# Editing a nanobody against a PARP-type domain-containing protein

The starting design is a 116-residue nanobody with no well-defined seat on its target, a PARP-type domain-containing protein. The structures and changes in binding described here are all computed, and none is measured.

Target sequence: MFISETKHTARKAHRCDYCRGTIPAGTSYLNISGKWQGDFYSARGHTDCRDLWLALYDEYADHGEGMAFDLPEVISDLVSPQEAQESLDAQRGYFPHAVNRLEWSLRRWLADDDAEGGAHV

Starting nanobody: EVQLVESGGGLVQAGGSLGLSCSASGLTFSLAVMGWYRQAPGKQREFVARIFIAGVTQYADTVKGRFTISRDNAKNTVYLQMNSLKPEDTAVYYCSSIDFFGQEYWGQGTLVTVSS

The two are predicted to dock like this:
Amino acid sequence: MFISETKHTARKAHRCDYCRGTIPAGTSYLNISGKWQGDFYSARGHTDCRDLWLALYDEYADHGEGMAFDLPEVISDLVSPQEAQESLDAQRGYFPHAVNRLEWSLRRWLADDDAEGGAHV
Amino acid sequence: EVQLVESGGGLVQAGGSLGLSCSASGLTFSLAVMGWYRQAPGKQREFVARIFIAGVTQYADTVKGRFTISRDNAKNTVYLQMNSLKPEDTAVYYCSSIDFFGQEYWGQGTLVTVSS
Repeated sequence: MFISETKHTARKAHRCDYCRGTIPAGTSYLNISGKWQGDFYSARGHTDCRDLWLALYDEYADHGEGMAFDLPEVISDLVSPQEAQESLDAQRGYFPHAVNRLEWSLRRWLADDDAEGGAHV
Repeated sequence: EVQLVESGGGLVQAGGSLGLSCSASGLTFSLAVMGWYRQAPGKQREFVARIFIAGVTQYADTVKGRFTISRDNAKNTVYLQMNSLKPEDTAVYYCSSIDFFGQEYWGQGTLVTVSS
């Protein structure tokens, strides 16, 4: 197993792999890459989104199973919109900007009155 | 190889204070989320405190206002300052981290005993 975590300053806008939001030019972001069990993994994202990902990992994931980086996909696959909103509300005081970006990415799904109908993006 | 080594445990009177430290190696410490957990005899391990990369801290309700987590990136060390200790704080205290892939790393633990 090999993991490399490095901090960078964006030379141009990038998309965050955690929240799907924008990393503006001139701002800091984290690049994480490595091999685990023969597979290569990488993620680029806001520092607070990486922290939020770990906070949600501790809350949701069973130890040793891993969790995908794309938080909108993970959340919409694992919980109901109500459960997701409760979890995000619990994190908002700690990670206000990451939570706001993630809520924006999930906005249609969070507002969907049809629990089975899913979101439109 | 990630290694986490706790120190600072011992016997302390109720109302006293004790500082724990955890030396980390084999990881990029300044980019690690570090935590403390504890396990009392006959009980399940419980969360105590956590410090995130950006410096955000979280605490279990049972220790808020009494315990403080901090880090020194130059020394690759995370600390737990425990004040106003109670007999209920008696436990083995573990340093922890969770990496990018969800792999947990744990120290061997340090015993804290709070006598009445």

Numbering runs sequentially along each chain, without an antibody scheme. Every edit is in the binder, and each mutant is built on and compared with the template, the best design so far.

## Phenylalanine 100 to alanine

This CDR3 edit leaves the binder's predicted hold on the target tighter. The nanobody now settles into a definite position, with Ala100 against the target's strand residues Glu5 and Ile32. Perhaps the ring is too bulky to let the loop approach, whereas a methyl group fits. This mutant becomes the template.

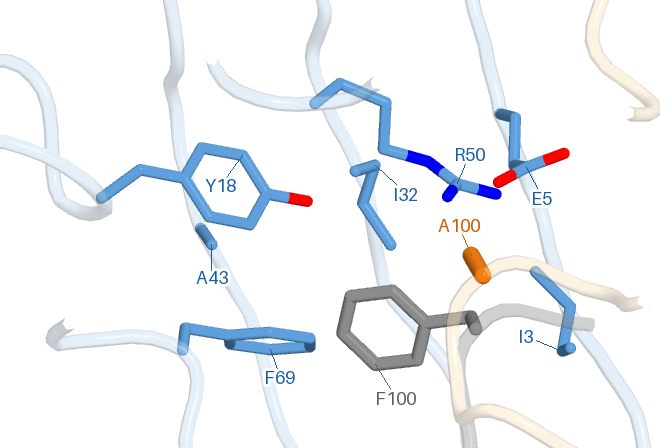
Phenylalanine 100 to alanine near target Ile3, Glu5 and Ile32, with the old side chain gray, the new one orange and target residues blue. Only one of the repeated predictions is pictured each time, with dashes for its possible hydrogen bonds; some don't hold up in repeat predictions, and the text doesn't count them.

## Threonine 28 to tyrosine, phenylalanine 52 to asparagine, glutamate 104 to histidine

Introduced together, these edits are a large setback for predicted binding, and the placement becomes uncertain. In the template, Thr28 of CDR1 grazes target Glu5, while Phe52 of CDR2 lies against target Asp51, Ala55 and Phe95. Asparagine gives up that hydrophobic cover, which may outweigh any relief from removing CDR3's Glu104 from beside the like-charged target Asp58.

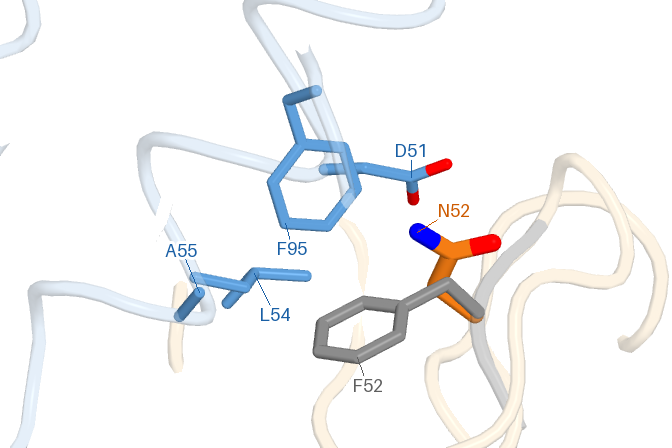
Phenylalanine 52 to asparagine, laid onto the template's pose, with target Asp51, Leu54, Ala55 and Phe95.

## Phenylalanine 52 to tyrosine, glutamine 58 to methionine, alanine 100 to glutamine

With these edits applied, predicted binding is greatly reduced, and no reliable arrangement emerges. Tyrosine adds a hydroxyl to the ring beside target Phe95, methionine replaces a CDR2 amide resting on target Tyr94, and glutamine restores bulk near target Glu5 and Ile32. Crowding at 100 would fit the alanine result, but any of the three could be responsible.

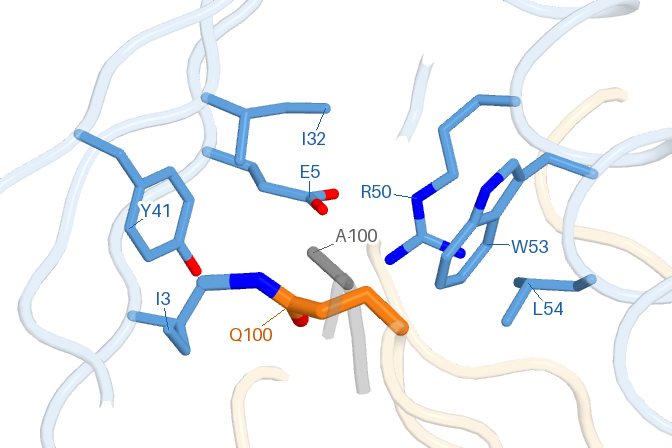
Alanine 100 to glutamine, with target Ile3, Glu5, Ile32 and Leu54.

## Isoleucine 53 to proline, isoleucine 98 to leucine

This pair tightens the modelled hold. In CDR2, Ile53 touches target Thr47, Arg50 and Asp51 and makes a backbone hydrogen bond to Asp51; Pro53 loses that bond and sits against target Arg50 and Leu54. In CDR3, Leu98 keeps isoleucine's contact with Leu54. Elsewhere, binder Gln58 gains a hydrogen bond to target Gln91, and binder Phe101 reaches target Ser33. Proline may stiffen the loop in a useful shape, though neither edit is tested alone. Both enter the template.

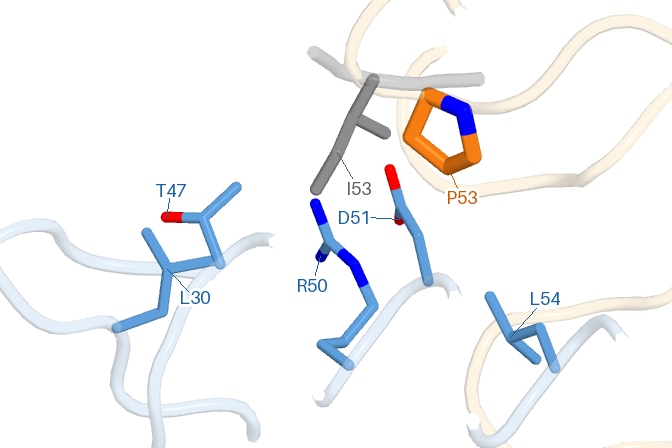
Isoleucine 53 to proline, with target Thr47, Arg50, Asp51 and Leu54.

## Arginine 50 to glutamate

This CDR2 edit is a major setback for predicted binding. The binder's Arg50 only brushes target Ala55 and Gln91, and glutamate finds no lasting partner; binder Phe101 also loses target Ser33 and Met67. Such light contacts hardly explain the size of the loss. Charge is a likelier cause, since this target helix carries Asp51 and Asp58.

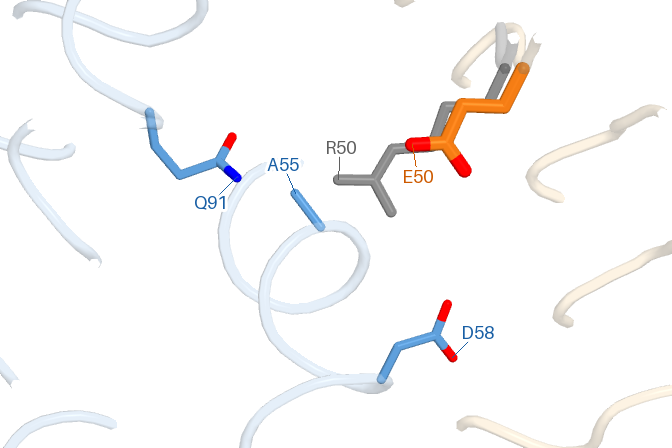
Arginine 50 to glutamate, with target Ala55, Asp58 and Gln91.

## Phenylalanine 52 to leucine, alanine 54 to glycine

With both CDR2 edits applied, binding is presumably reduced. Leu52 keeps target Asp51, Ala55 and Phe95 but loses the ring's contact with Leu54. Binder Ala54 skims target Thr47 and Asp51, and glycine just as lightly meets target Arg50 and Asp51. Binder Arg50 gains a salt bridge to target Asp58, which binder Leu98 now touches too, so the contacts do not clearly explain the decline.

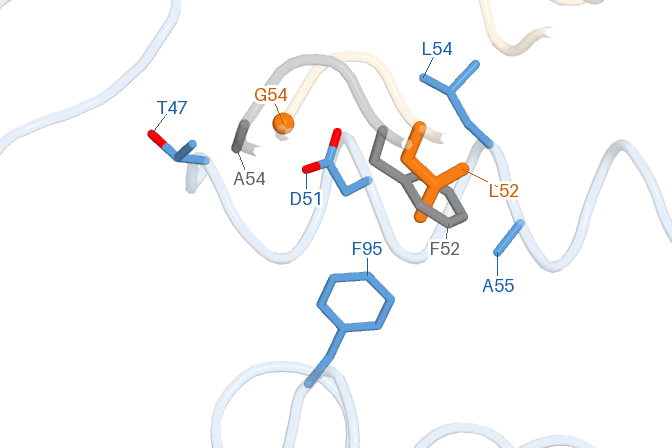
Phenylalanine 52 to leucine and alanine 54 to glycine, with target Asp51, Leu54, Ala55 and Phe95.

## Aspartate 99 to glutamate, phenylalanine 101 to arginine

These CDR3 edits leave the predicted hold looser. Glu99 gives up aspartate's contact with target Ile3 and only grazes Leu54. Phe101 spreads across target Ile3, Ser33 through Trp36, Tyr41, Met67 and Phe69, of which arginine retains just Trp36, Tyr41 and Phe69. A charged side chain probably suits this largely hydrophobic patch poorly. The salt bridge from binder Arg50 to target Asp58 appears again without rescuing the mutant.

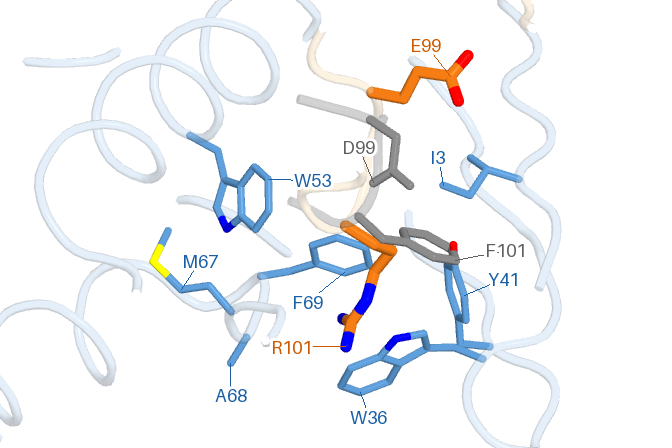
Phenylalanine 101 to arginine and aspartate 99 to glutamate, with target Ile3, Trp36, Tyr41 and Phe69.

## Phenylalanine 52 to tryptophan, phenylalanine 101 to leucine, glycine 102 to aspartate

This combination is a severe setback for modelled binding, leaving the nanobody without a dependable position. It enlarges the ring beside target Phe95 and removes the one beside target Trp36. It also adds a carboxylate where CDR3's Gly102 passes close to target Trp53, Leu54 and Tyr57, which may leave little room. The three effects cannot be separated.

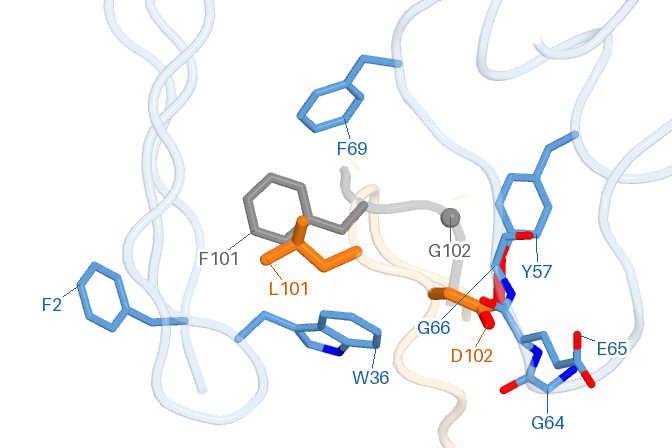
Phenylalanine 101 to leucine and glycine 102 to aspartate, with target Trp36, Tyr57, Glu65 and Phe69.

## Phenylalanine 52 to leucine, glutamine 103 to glutamate

With this pair applied, expected binding falls sharply and the docking is unresolved. In the template, Gln103 of CDR3 both leans on and hydrogen-bonds to target Trp36. Glutamate has the same shape, but it is charged and cannot donate a side-chain hydrogen bond. Since Leu52 by target Phe95 is compatible with a defined complex in the earlier mutant, suspicion falls on Glu103.

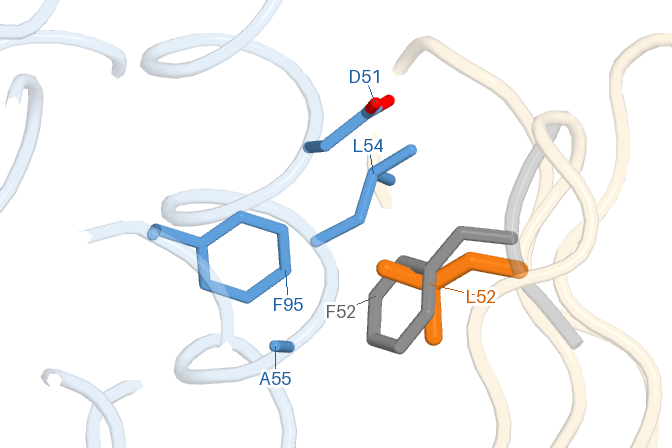
Phenylalanine 52 to leucine, with target Asp51, Leu54, Ala55 and Phe95.

## Arginine 50 to asparagine, glycine 102 to glutamate, glutamine 103 to threonine

These edits leave the predicted hold far looser, with no trustworthy placement. The binder loses its positive charge near target Ala55 and Gln91, gains an acid beside target Tyr57, and shortens the side chain that bonds to target Trp36. Each position has already figured in a large loss, so none can be singled out.

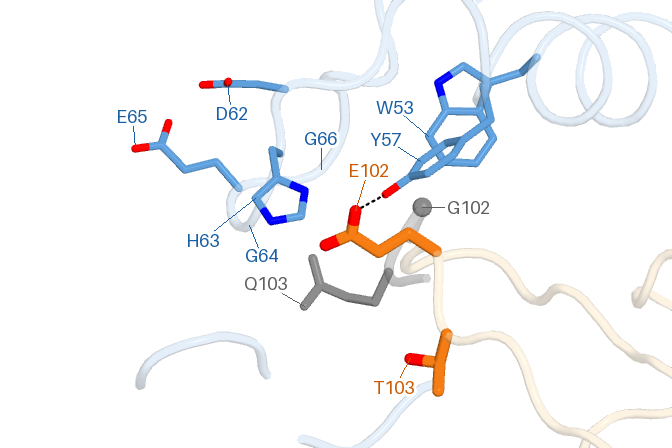
Glycine 102 to glutamate and glutamine 103 to threonine, with target Trp53, Tyr57, His63 and Glu65.

## Arginine 50 to isoleucine, phenylalanine 52 to serine, alanine 100 to valine

Together these are another large setback for predicted binding, and the complex is poorly defined. Isoleucine removes the charge at binder position 50, serine strips most of the side chain covering target Leu54 and Phe95, and valine adds a branch where Ala100 meets target Ile3. Lost complementarity and crowding are both plausible.

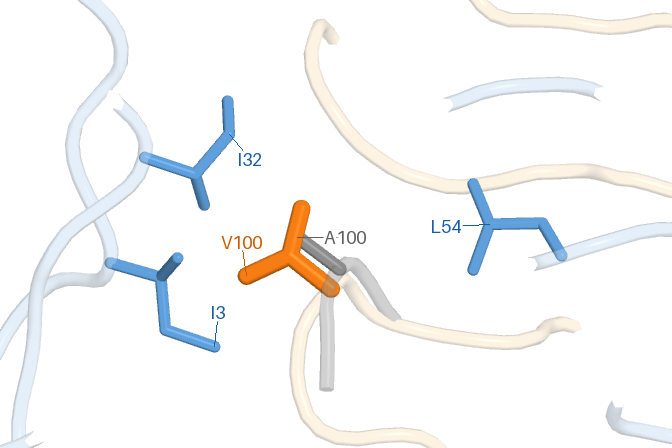
Alanine 100 to valine, laid onto the template's pose, with target Ile3, Ile32 and Leu54.

## Glutamine 58 to arginine

With this edit applied, binding is presumably reduced. Like glutamine, the binder's Arg58 hydrogen-bonds to target Gln91 and rests on Tyr94, so the local contacts do not explain the result. Across the interface, binder Phe101 loses target Ser33 and Met67, hinting that the longer side chain shifts the nanobody.

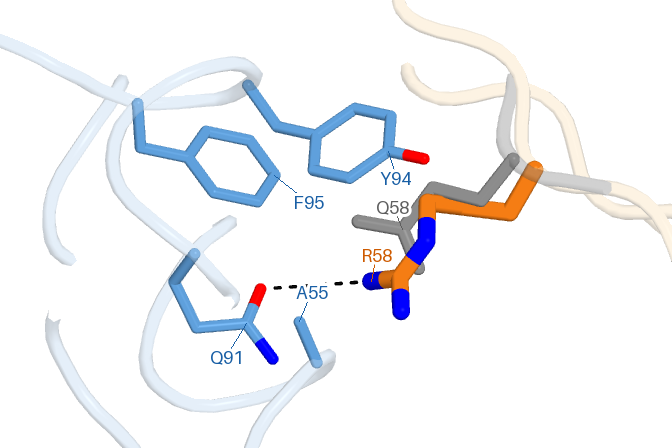
Glutamine 58 to arginine, with target Gln91, Tyr94 and Phe95.

## Phenylalanine 52 to leucine, valine 56 to glutamate, phenylalanine 101 to arginine

This set greatly loosens the modelled hold, and the binder's position becomes doubtful. Val56 of CDR2 lies against target Tyr94 and Phe95, beside the surface that binder Phe52 covers. Glutamate brings a charge to those rings while arginine brings one to the patch around target Trp36. Disturbing both hydrophobic areas at once may be too costly.

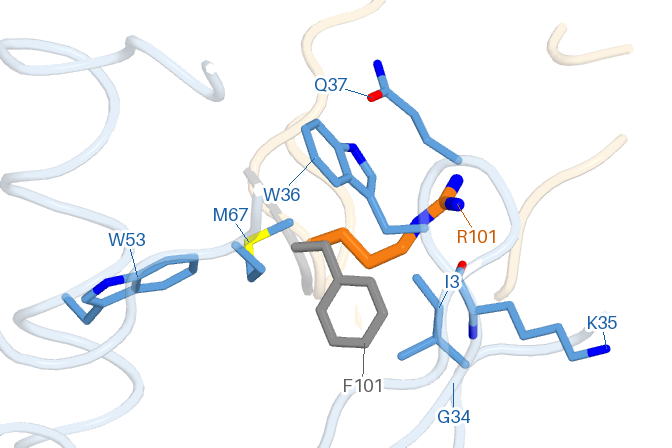
Phenylalanine 101 to arginine, laid onto the template's pose, with target Ile3, Gly34, Lys35 and Trp36.

## Glutamine 58 to isoleucine, phenylalanine 101 to valine

Introduced into this binder, the pair is a setback for predicted binding. Ile58 still touches target Tyr94 but cannot make glutamine's hydrogen bond to Gln91. Of the broad patch under binder Phe101, valine reaches only target Ile3. It is hydrophobic but probably too short, and either loss could contribute.

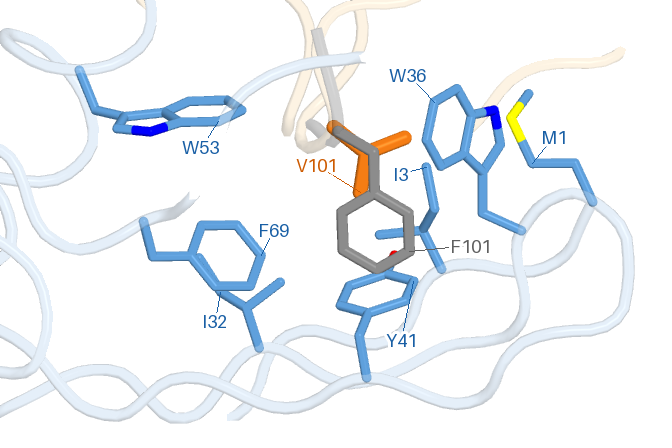
Phenylalanine 101 to valine, with target Ile3, Trp36, Tyr41 and Phe69.

## Threonine 28 to isoleucine, valine 33 to alanine, phenylalanine 52 to leucine

With these edits applied, binding is presumably enhanced. In CDR1, Ile28 loses threonine's hydrogen bond to the backbone of target Ile3 and merely grazes that residue, while Ala33 keeps valine's contact with target Leu54. Leu52 retains target Asp51 and Phe95 but gives up Leu54 and Ala55.

The gains lie elsewhere. The framework's Tyr37 meets target Asp58, binder Arg50 forms its salt bridge to the same aspartate, and binder Glu104 reaches target Tyr57, although binder Phe101 loses Met67. Smaller side chains at 33 and 52 may let the helix settle closer. Leu52 also occurs in poorer mutants, so the benefit belongs to the combination, which becomes the template.

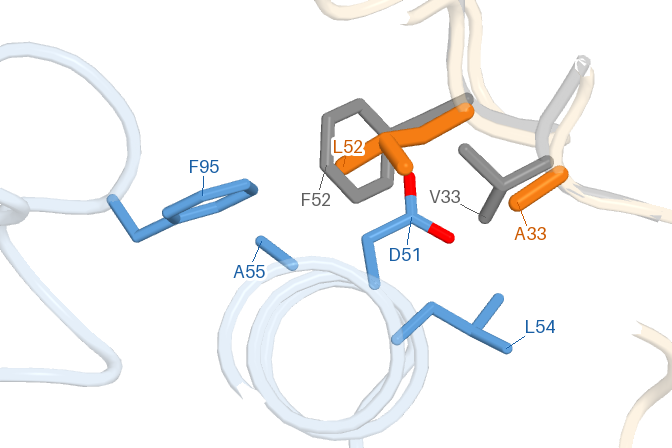
Phenylalanine 52 to leucine and valine 33 to alanine, with target Asp51, Leu54, Ala55 and Phe95.

## Alanine 54 to glycine, valine 56 to threonine, phenylalanine 101 to isoleucine

These edits leave the predicted hold tighter. Gly54 preserves alanine's backbone hydrogen bond to target Asp51, and Thr56, shaped much like valine, stays against target Tyr94 and Phe95. Ile101 keeps target Ile3, Gly34 and Trp36 and adds Lys35, but loses Ile32, Ser33, Tyr41 and Phe69. Binder Glu104 gains target His63. The contacts offer no clear cause for the improvement, though they suggest that position 101 can do without a ring. All three edits are carried forward.

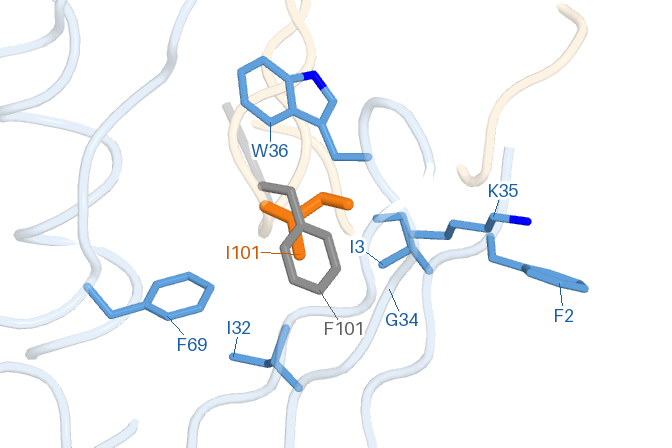
Phenylalanine 101 to isoleucine, with target Ile3, Gly34, Lys35 and Trp36.

## Glycine 26 to glutamate, leucine 31 to histidine, isoleucine 101 to phenylalanine

This combination is roughly neutral for predicted binding. In CDR1, Glu26 loses glycine's faint contact with target Met1, and His31 takes over leucine's place against target Glu5. Phe101 regains target Ile32, Ser33, Tyr41 and Phe69 at the expense of Lys35 and Trp36, while binder Glu104 comes near the like charge of target Asp58. Gains and losses may cancel, and the template stays.

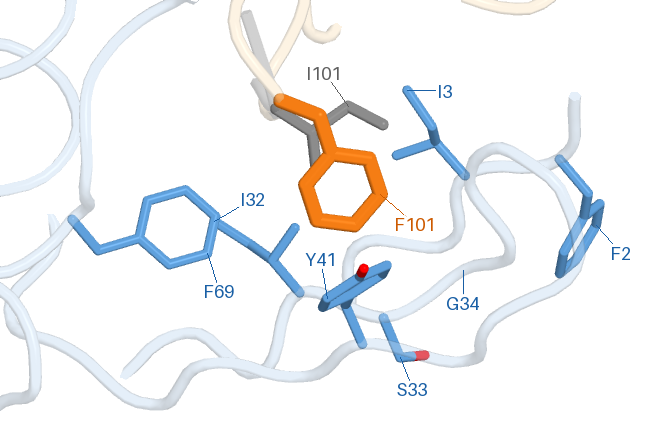
Isoleucine 101 to phenylalanine, with target Ile3, Ile32, Tyr41 and Phe69.

## The final design and what the target favors

The best design is the template completed by Gly54, Thr56 and Ile101, which also carries Ile28, Ala33, Leu52, Pro53, Leu98 and Ala100. Its modelled interface is well defined, and its predicted binding is far better than at the start.

Final nanobody: EVQLVESGGGLVQAGGSLGLSCSASGLIFSLAAMGWYRQAPGKQREFVARILPGGTTQYADTVKGRFTISRDNAKNTVYLQMNSLKPEDTAVYYCSSLDAIGQEYWGQGTLVTVSS

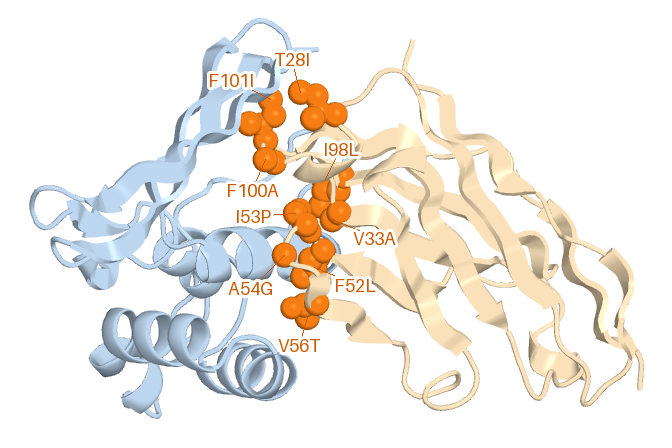
The final complex, with the target pale blue, the binder pale orange and side chains that differ from the start as orange spheres.

Along the target's helix, the predictions favor compact nonpolar side chains: binder Ala33, Pro53 and Leu98 around target Leu54, and binder Leu52 against target Asp51 and Phe95. Target Asp58 takes a salt bridge from binder Arg50 and a hydrogen bond from binder Tyr37. Target Tyr94 suits an uncharged valine or threonine at binder position 56, with binder Gln58 alongside bonding to target Gln91.

In CDR3, they favor alanine at 100 and isoleucine or phenylalanine at 101, facing target Ile3 and the strand leading to Trp36. Binder Gly102, Gln103 and Glu104 complete the interface with hydrogen bonds to target Tyr57, Trp36 and His63, respectively.

The clearest things to avoid in the binder, on these predictions, are phenylalanine at 100, glutamate at 50 and arginine at 58, each compared in a single edit. Polar or larger residues at 52, acids at 56, 102 or 103, and arginine or valine at 101 also look unfavorable, though they are seen only alongside other edits.